The target is a thioesterase II family protein from Ruminococcus flavefaciens.

Target sequence: MKLFCIPYSGGNANVYRDWEQRLSGLAKITAIEYRGHGSLFGQDLYNSISEVCDDLIERYFRNNHEKYIIYGHSLGSLVTYELTRELRKRGCLMPEHIVLASLRPPHLLYRRQKYTTMSKDAFMERIINLGNTPREVLENEELREIVFELLYADMKLVDDYAIDDIDVLDTPISVFAGIEDHEAPEDEMKEWNKYTSKKFELKMLGGNHFFAFQESGHDLLMGSLEALLRKYAW

Starting minibinder: RSPQSERLERIIRRAFEEYSPDEALELLKAVLERFPASAREFFREFFRSFGIDLDPDDPDFLEQFLSAYEEVYRRMR

Computed backbone of the complex, before any changes:
Amino acid sequence: MKLFCIPYSGGNANVYRDWEQRLSGLAKITAIEYRGHGSLFGQDLYNSISEVCDDLIERYFRNNHEKYIIYGHSLGSLVTYELTRELRKRGCLMPEHIVLASLRPPHLLYRRQKYTTMSKDAFMERIINLGNTPREVLENEELREIVFELLYADMKLVDDYAIDDIDVLDTPISVFAGIEDHEAPEDEMKEWNKYTSKKFELKMLGGNHFFAFQESGHDLLMGSLEALLRKYAW
Amino acid sequence: RSPQSERLERIIRRAFEEYSPDEALELLKAVLERFPASAREFFREFFRSFGIDLDPDDPDFLEQFLSAYEEVYRRMR
């Protein structure tokens, strides 16, 4: 069983580096690297979610013949949803299950404050208040600018995304969010149930938008993912 | 040579020139974490100019970097 992990805005594959060990080796982890991020720094950034899906299918999914699950966090949730639609359209091997974290469903994205309409100062303040930018990055102006440019480009992918109609998948969906995450309130996360004809599960865990990468939220999420993976081990 | 590669190289060179050894090390670890391919390749080329071979594909790259770091830092000063 493979588990593909898709990063949040401004993130890279390294955010998932300890997940295989934490999941007791129940899955072979493939941490997705976005073009222009992490090990692909210097390559052109994406201009749309559709372009992200095209690139990820070519690099990770088109030639995959093993059973798999996808975990997506924030931006990665939207990418996971659109990727699953595109895989179906192309007749590729479908994921057994998708796991979506920390982003309200597509039909409610209009409620999300758009980052690309903010001033530079307001954008920087909002990113600092999300609390996921290390001190070393914030204190170095040049490094901060690079990181914020990546964040801005990734936030634009979500800001520019629009859905016409809900497309119902035949793939089971599990959703997770932090109780303190104002971008993923429970009543809105529940509406992901409209996106599957199969099993739907929701858990609200302790933490903020980045609960999956913070001590107690991380441990609780790993327990839930371990239970899910054991269901598909056979 | 991309403009992004040049920006990253400038950040790394300034850390060696302007920061204390401890401050530079913390910044350079953050760079290695966020931009591993570019940073490892830069350090391979940069340290080679001091006669030190780093292997960017070694899983112990950070240990190689740390063991050479004080010598390179001293020679930059």
């Amino acid at each position: 069983m493979k588990l593909f992990c898709i990063p949040y805005s401004g993130g890279n594959a390294n955010v998932y580096r300890d997940w295989e060990q934490r999941l007791s080796g129940l899955a072979k982890i493939t941490a997705i690297e976005y073009r222009g991020h992490g090990s692909l720094f210097g390559q052109d950034l994406y201009n749309s979610i559709s372009e992200v899906c095209d690139d990820l299918i070519e690099r990770y999914f088109r030639n995959n013949h093993e059973k798999y699950i996808i975990y997506g966090h924030s931006l990665g949730s939207l990418v996971t949803y659109e990727l699953t639609r595109e895989l179906r359209k192309r007749g590729c091997l479908m994921p057994e299950h998708i796991v979506l974290a920390s982003l309200r469903p597509p039909h409610l994205l209009y409620r999300r404050q758009k980052y690309t309409t903010m001033s530079k100062d307001a954008f920087m303040e909002r990113i600092i208040n999300l609390g996921n930018t290390p001190r070393e990055v914030l204190e170095n102006e040049e490094l901060r600018e690079i990181v914020f440019e990546l964040l801005y480009a990734d936030m634009k992918l979500v800001d520019d995304y629009a859905i016409d109609d809900i497309d119902v998948l035949d793939t089971p969906i599990s959703v997770f969010a932090g109780i303190e995450d104002h971008e993923a309130p429970e009543d809105e996360m529940k509406e992901w149930n409209k996106y599957t004809s199969k099993k739907f599960e929701l858990k609200m865990l302790g933490g903020n938008h980045f609960f999956a990468f913070q001590e107690s939220g991380h441990d609780l999420l790993m327990g839930s993912l371990e239970a899910l993976l054991r269901k598909y081990a056979w | 040579r991309s403009p992004q590669s040049e920006r990253l190289e400038r950040i790394i060179r300034r850390a060696f020139e302007e920061y204390s050894p401890d401050e530079a090390l913390e910044l350079l670890k953050a760079v290695l974490e966020r931009f591993p391919a570019s940073a490892r390749e830069f350090f391979r080329e940069f340290f080679r100019s001091f006669g030190i071979d780093l292997d960017p594909d070694d899983p112990d790259f950070l240990e190689q970097f740390l063991s050479a770091y004080e010598e390179v830092y001293r020679r930059m000063r």

Every structure and outcome here comes from a computer prediction, and none has been measured in an experiment.

## Step 1: Tyrosine and histidine

What does Y19H+L27Y, in a binder loop and helix 2, do to the starting design?

Prediction: It comes out far behind. Y19 hydrogen-bonds to target N140, whereas the shorter histidine finds no steady partner. L27 rests against N140; Y27 also hydrogen-bonds to it and reaches target L143. New contacts at one position do not guarantee a better design.

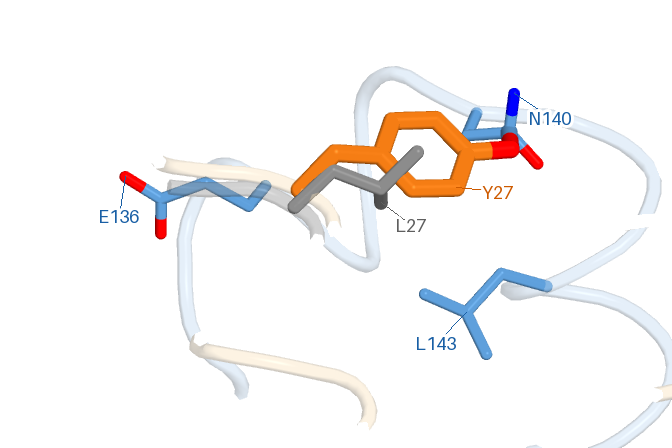
L27Y beside target E136, N140 and L143, with the old side chain gray, the new one orange and target residues blue. Each close-up shows one of several predicted models, with close polar atoms joined by dashes; a bond that most other predictions lack is treated as absent in the text.

## Step 2: Two histidines

How does I11H+L27H, in helices 1 and 2, compare with the parent, the best design so far?

Prediction: It is far inferior by the score. In the parent, I11 lies against target E142 and L143, and L27 against N140. The variant cannot be placed reliably, perhaps because polar rings substitute badly for these hydrophobic side chains.

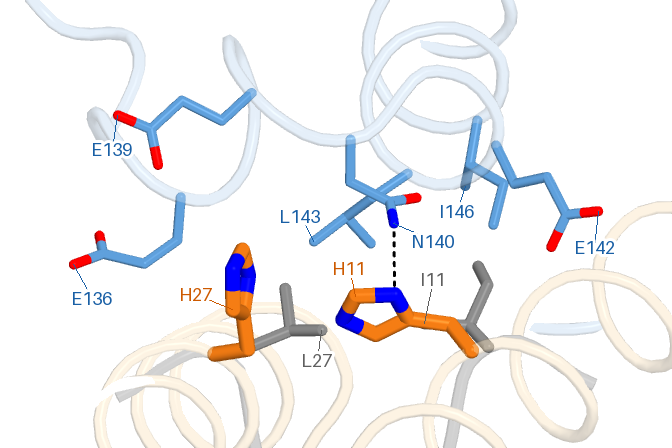
I11H+L27H near target N140, E142 and L143.

## Step 3: Moving hydroxyl groups

What happens with S2Y+Y19T+L27S, spanning two loops and helix 2?

Prediction: This is a much poorer predicted binder, with no dependable pose. S2 only grazes target G42, while Y19 and L27 both engage target N140. Threonine and serine may be too short to do so, though the swaps cannot be judged separately.

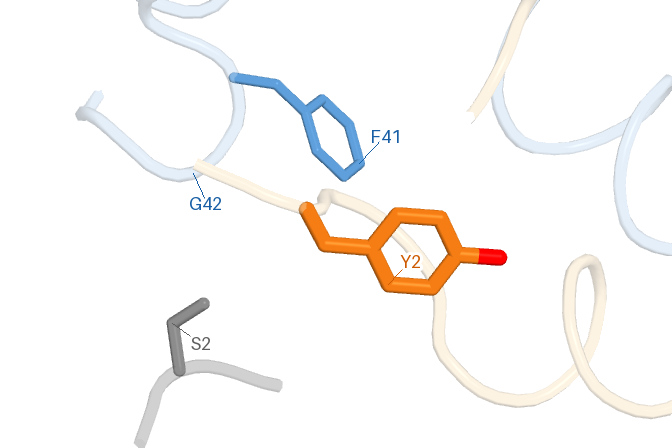
S2Y near target F41 and G42, with the variant laid onto the parent's pose.

## Step 4: Three segments at once

Where does R10N+F35Y+A37V, in helix 1, a loop and helix 3, rank?

Prediction: It ranks far worse, and its placement is uncertain. In the parent, R10 forms a salt bridge with target E142, F35 nestles against F41, I146 and L150, and A37 meets S39. Losing a charge, putting a hydroxyl among hydrophobic groups or adding bulk could each contribute.

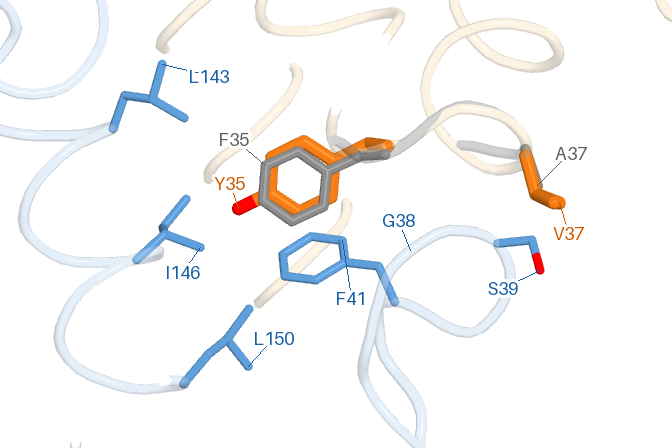
F35Y+A37V overlaid on the parent's pose, near target S39, F41, I146 and L150.

## Step 5: Two arginines

What follows from R14E+R34Q, in helices 1 and 2?

Prediction: The variant is about level with the parent, which stays. R14's salt bridge to target E142 goes, and E14 merely brushes N140. R34 has a backbone hydrogen bond with target N12 and leans on V137 and V147; Q34 only skims N12, G38 and V147. Binder F35 also loses target L150. Neither arginine seems essential.

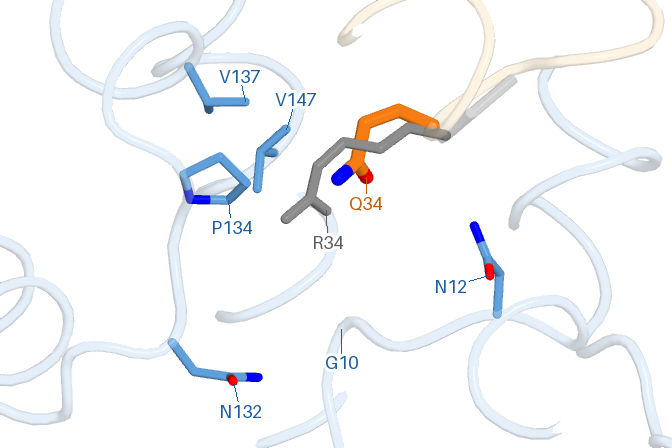
R34Q beside target N12, V137 and V147.

## Step 6: Tyrosine and proline

How does the binder fare with Y19L+P36N, in a loop and at the start of helix 3?

Prediction: It comes out behind. Leucine cannot make Y19's hydrogen bond to target N140. P36 sits against target G38 and S39, but N36 hardly reaches S39. Binder S38 gains hydrogen bonds to the backbone there, while binder V31, E33 and F35 lose contacts with target L143, N12 and L150, respectively. Proline's rigidity may help hold this region in place.

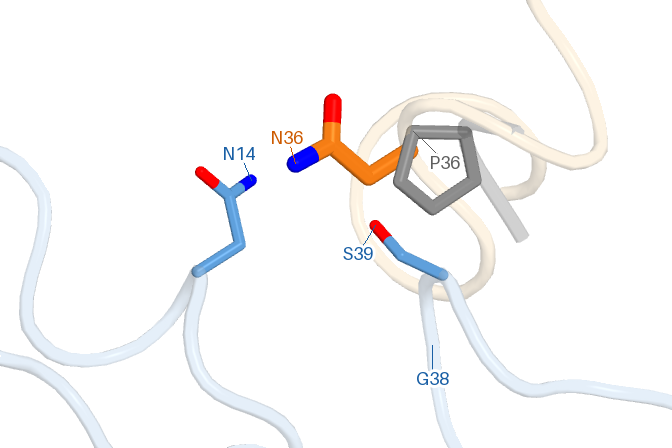
P36N beside target G38 and S39.

## Step 7: Shorter acids

Does E26D+E33D, trimming a carbon from two helix 2 side chains, matter?

Prediction: The variant is superior by the score and becomes the parent. D26, like E26, lies against the like-charged target E136. D33 keeps the salt bridge to target R17 and backbone hydrogen bonds with N12 and N14. These unchanged contacts do not explain the gain.

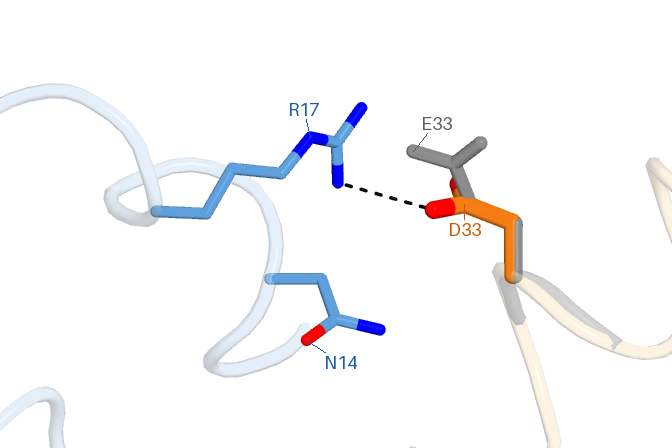
E33D beside target N14 and R17.

## Step 8: Exchanging hydrophobic residues

What about I11L+F35M, in helix 1 and the loop after helix 2?

Prediction: It ranks far worse, and no trustworthy pose emerges. The parent's I11 meets target E142 and L143, and its F35 meets F41, I146 and L150. Both replacements remain hydrophobic, so shape probably matters at one position or both.

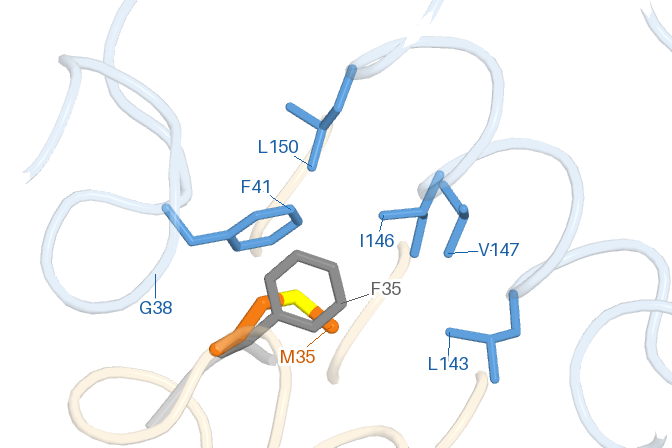
F35M among target F41, I146 and L150.

## Step 9: Helices 1 and 3

What does L8S+R14M+P36R do?

Prediction: It falls far behind, without a reliable placement. The swaps replace L8, which covers target F41, R14, which pairs with E142, and P36, which rests on G38 and S39. Since step 5 tolerates losing R14, the small polar serine and the long arginine are likelier suspects.

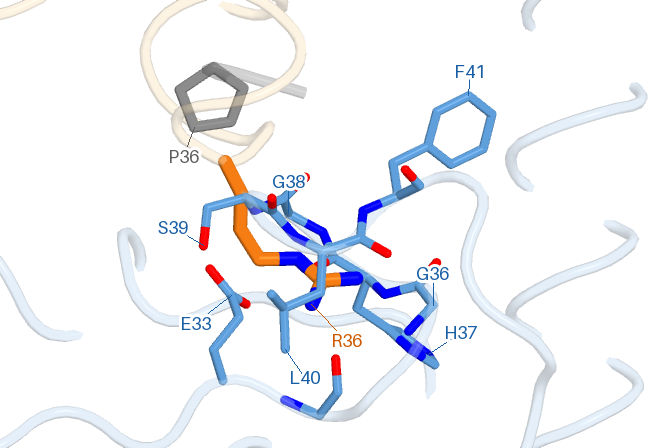
P36R near target G38, S39 and F41, superimposed on the parent's pose.

## Step 10: An amide and an indole

How does D33N+F35W, around the end of helix 2, compare?

Prediction: It is a much poorer predicted binder. Neutral N33 keeps the backbone hydrogen bonds but loses the salt bridge to target R17. W35 retains target F41 and I146, trading L150 for L143 and V147. Binder Q4 loses target G42, and L27 moves from N140 to E136 and L143. The missing charge, the larger ring or both may be responsible.

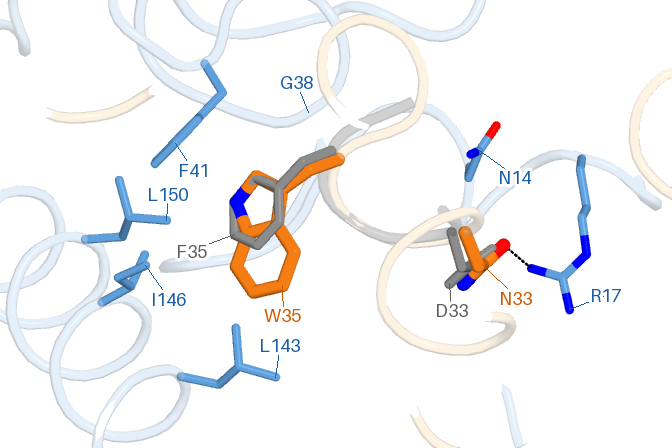
D33N+F35W with target N14, R17, F41 and I146.

## Step 11: Aromatics for arginines

Where does R10Y+R34W, in helices 1 and 2, land?

Prediction: It is inferior by the score. Y10 touches target E142 but cannot form R10's salt bridge. W34 keeps the contacts with target N12 and V147 and adds P134, while binder F35 gains L143. The lost charge pair is a plausible cause, though tryptophan's bulk is not ruled out.

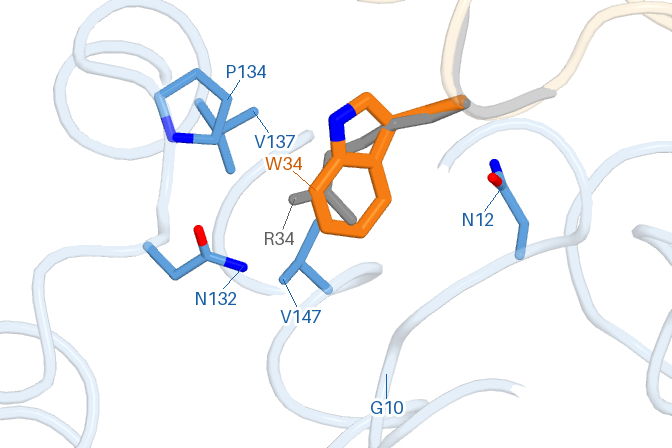
R34W near target N12, P134 and V147.

## Step 12: Neighbouring turns of helix 2

What comes of A30V+R34K?

Prediction: It comes out ahead and is the new parent. A30 scarcely reaches target E136 and V137, whereas V30 settles against P134 and E136. K34 keeps the backbone bond with target N12 and exchanges V147 for P134 and V137. Binder L27 trades target N140 for E136. Fuller coverage around P134 may explain the gain, with either swap contributing.

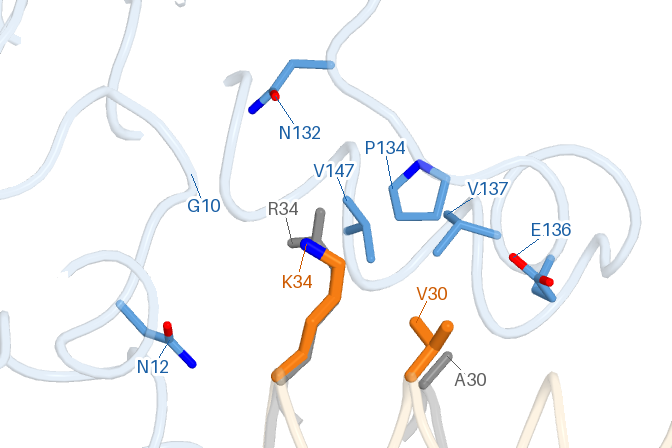
A30V+R34K beside target P134, E136 and V137.

## Step 13: Leucine and methionine

How does R7L+F35M, in helix 1 and the loop after helix 2, rank?

Prediction: It ranks far worse. L7 keeps target I146 and touches E142, but R7's salt bridge to E149 is gone. M35 holds only target F41, losing I146 and L150. The pose shifts: binder Q4, L8 and Y19 lose their contacts with target G42, F41 and N140, and binder E23 approaches the like-charged E136. Flexible methionine may fill this patch less well than a flat ring.

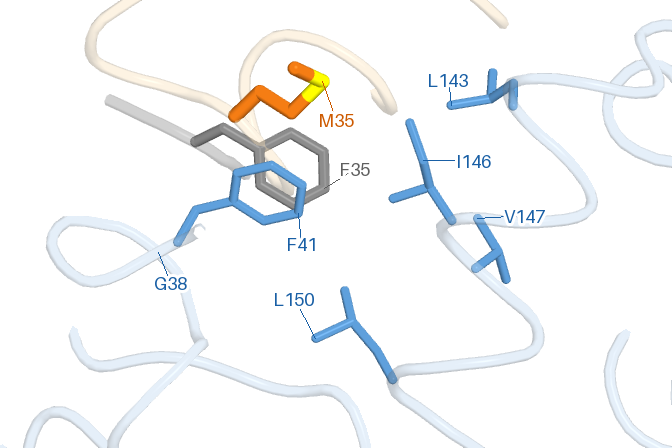
F35M with target F41, L143, I146 and L150.

## Step 14: Helices 2 and 3

What is the effect of K34L+F42L+R44A?

Prediction: This is a better predicted binder, and all three swaps carry forward. L34 keeps the backbone bond with target N12 but loses lysine's contacts with P134 and V137. Binder F35 gains target L143. Binder positions 42 and 44 have no steady target contact before or after, so the contacts offer little explanation; an effect on the binder's own fold is possible.

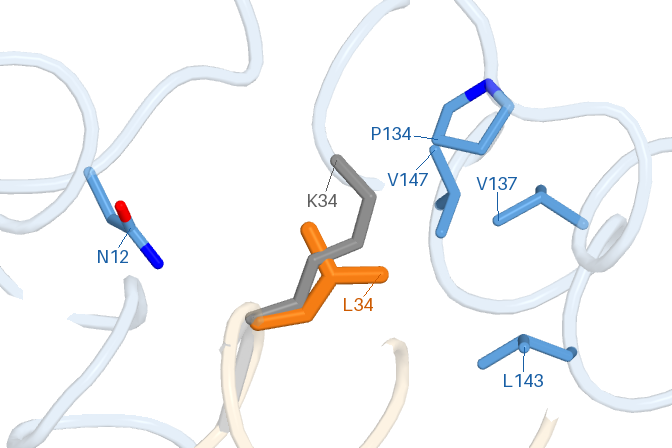
K34L near target N12, P134 and V137.

## Step 15: Arginine and serine

How does R7Y+S38A, in helices 1 and 3, fare?

Prediction: It is far inferior by the score. R7 lies along target I146 and pairs with E149, whereas Y7 only grazes E142 and I146. Binder position 38 just brushes target F41 either way. Losing arginine's reach and charge is the likelier cause, consistent with step 13.

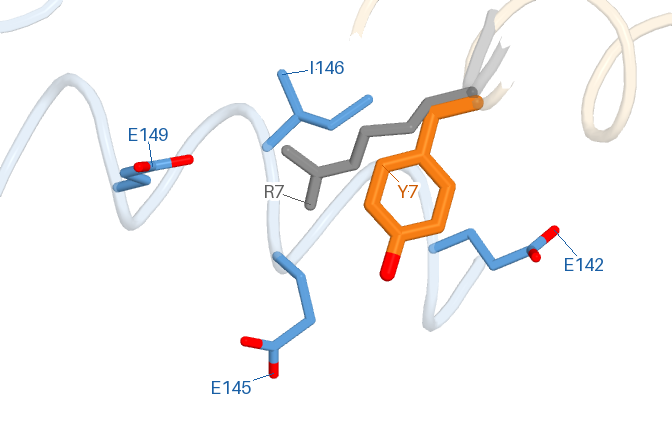
R7Y near target E142, I146 and E149.

## Step 16: Glutamine and tryptophan

What does R14Q+F35W, in helix 1 and the loop after helix 2, bring?

Prediction: It comes out behind. Q14 replaces the salt bridge to target E142 with a hydrogen bond to N140, and binder R7 picks up E142. W35 adds target L150 to F41, L143 and I146. However, binder L27, V31 and D33 lose contacts with target E136, L143 and N14, respectively, suggesting that the larger ring disturbs helix 2.

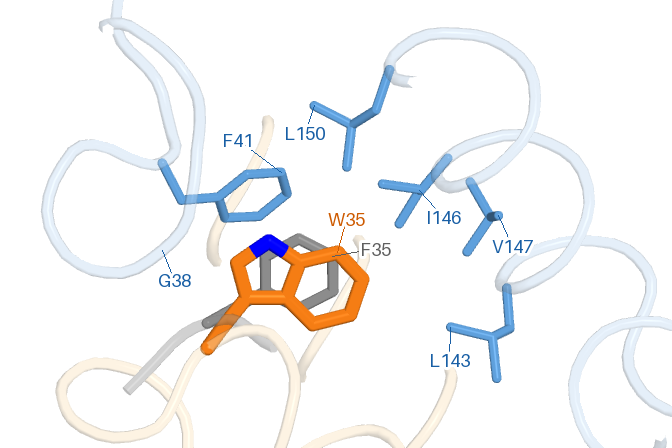
F35W surrounded by target F41, L143, I146 and L150.

## The resulting design

The best design comes from step 14 and carries E26D+A30V+E33D+R34L+F42L+R44A. It ranks far better than the start, and its interface is predicted with confidence.

Final sequence: RSPQSERLERIIRRAFEEYSPDEALDLLKVVLDLFPASARELFAEFFRSFGIDLDPDDPDFLEQFLSAYEEVYRRMR

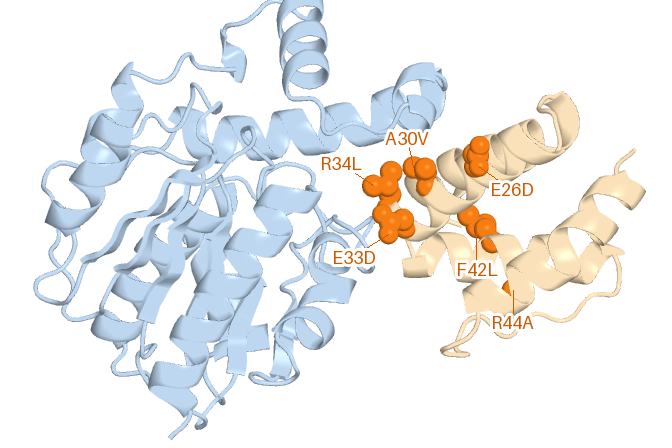
The whole final complex, with the target pale blue, the binder pale orange and side chains that differ from the start as orange spheres.

## What does this target want?

The predictions favor hydrophobic coverage of target F41, L143 and I146, supplied by binder L8, I11, V31 and especially F35. Every variant with tyrosine, methionine or tryptophan at 35 ranks worse, though each carries other swaps.

Around that patch they favor complementary charges: binder R7 for target E149, R10 for E142, and D33 for R17. R14 appears more dispensable. Binder Y19 and L27 suit target N140, while P36 and A37 suit G38 and S39.

Along helix 2 they favor aspartate at 26 and valine at 30, facing target E136 and P134. Position 34 accepts several side chains, with leucine keeping its backbone bond to target N12. These gains, like those accompanying binder L42 and A44, arrive in combinations, so no single swap earns the credit.

The predictions argue against polar replacements at 8, 11 and 27, removing the charges at 7, 10 and 33, and replacing Y19, F35 or P36.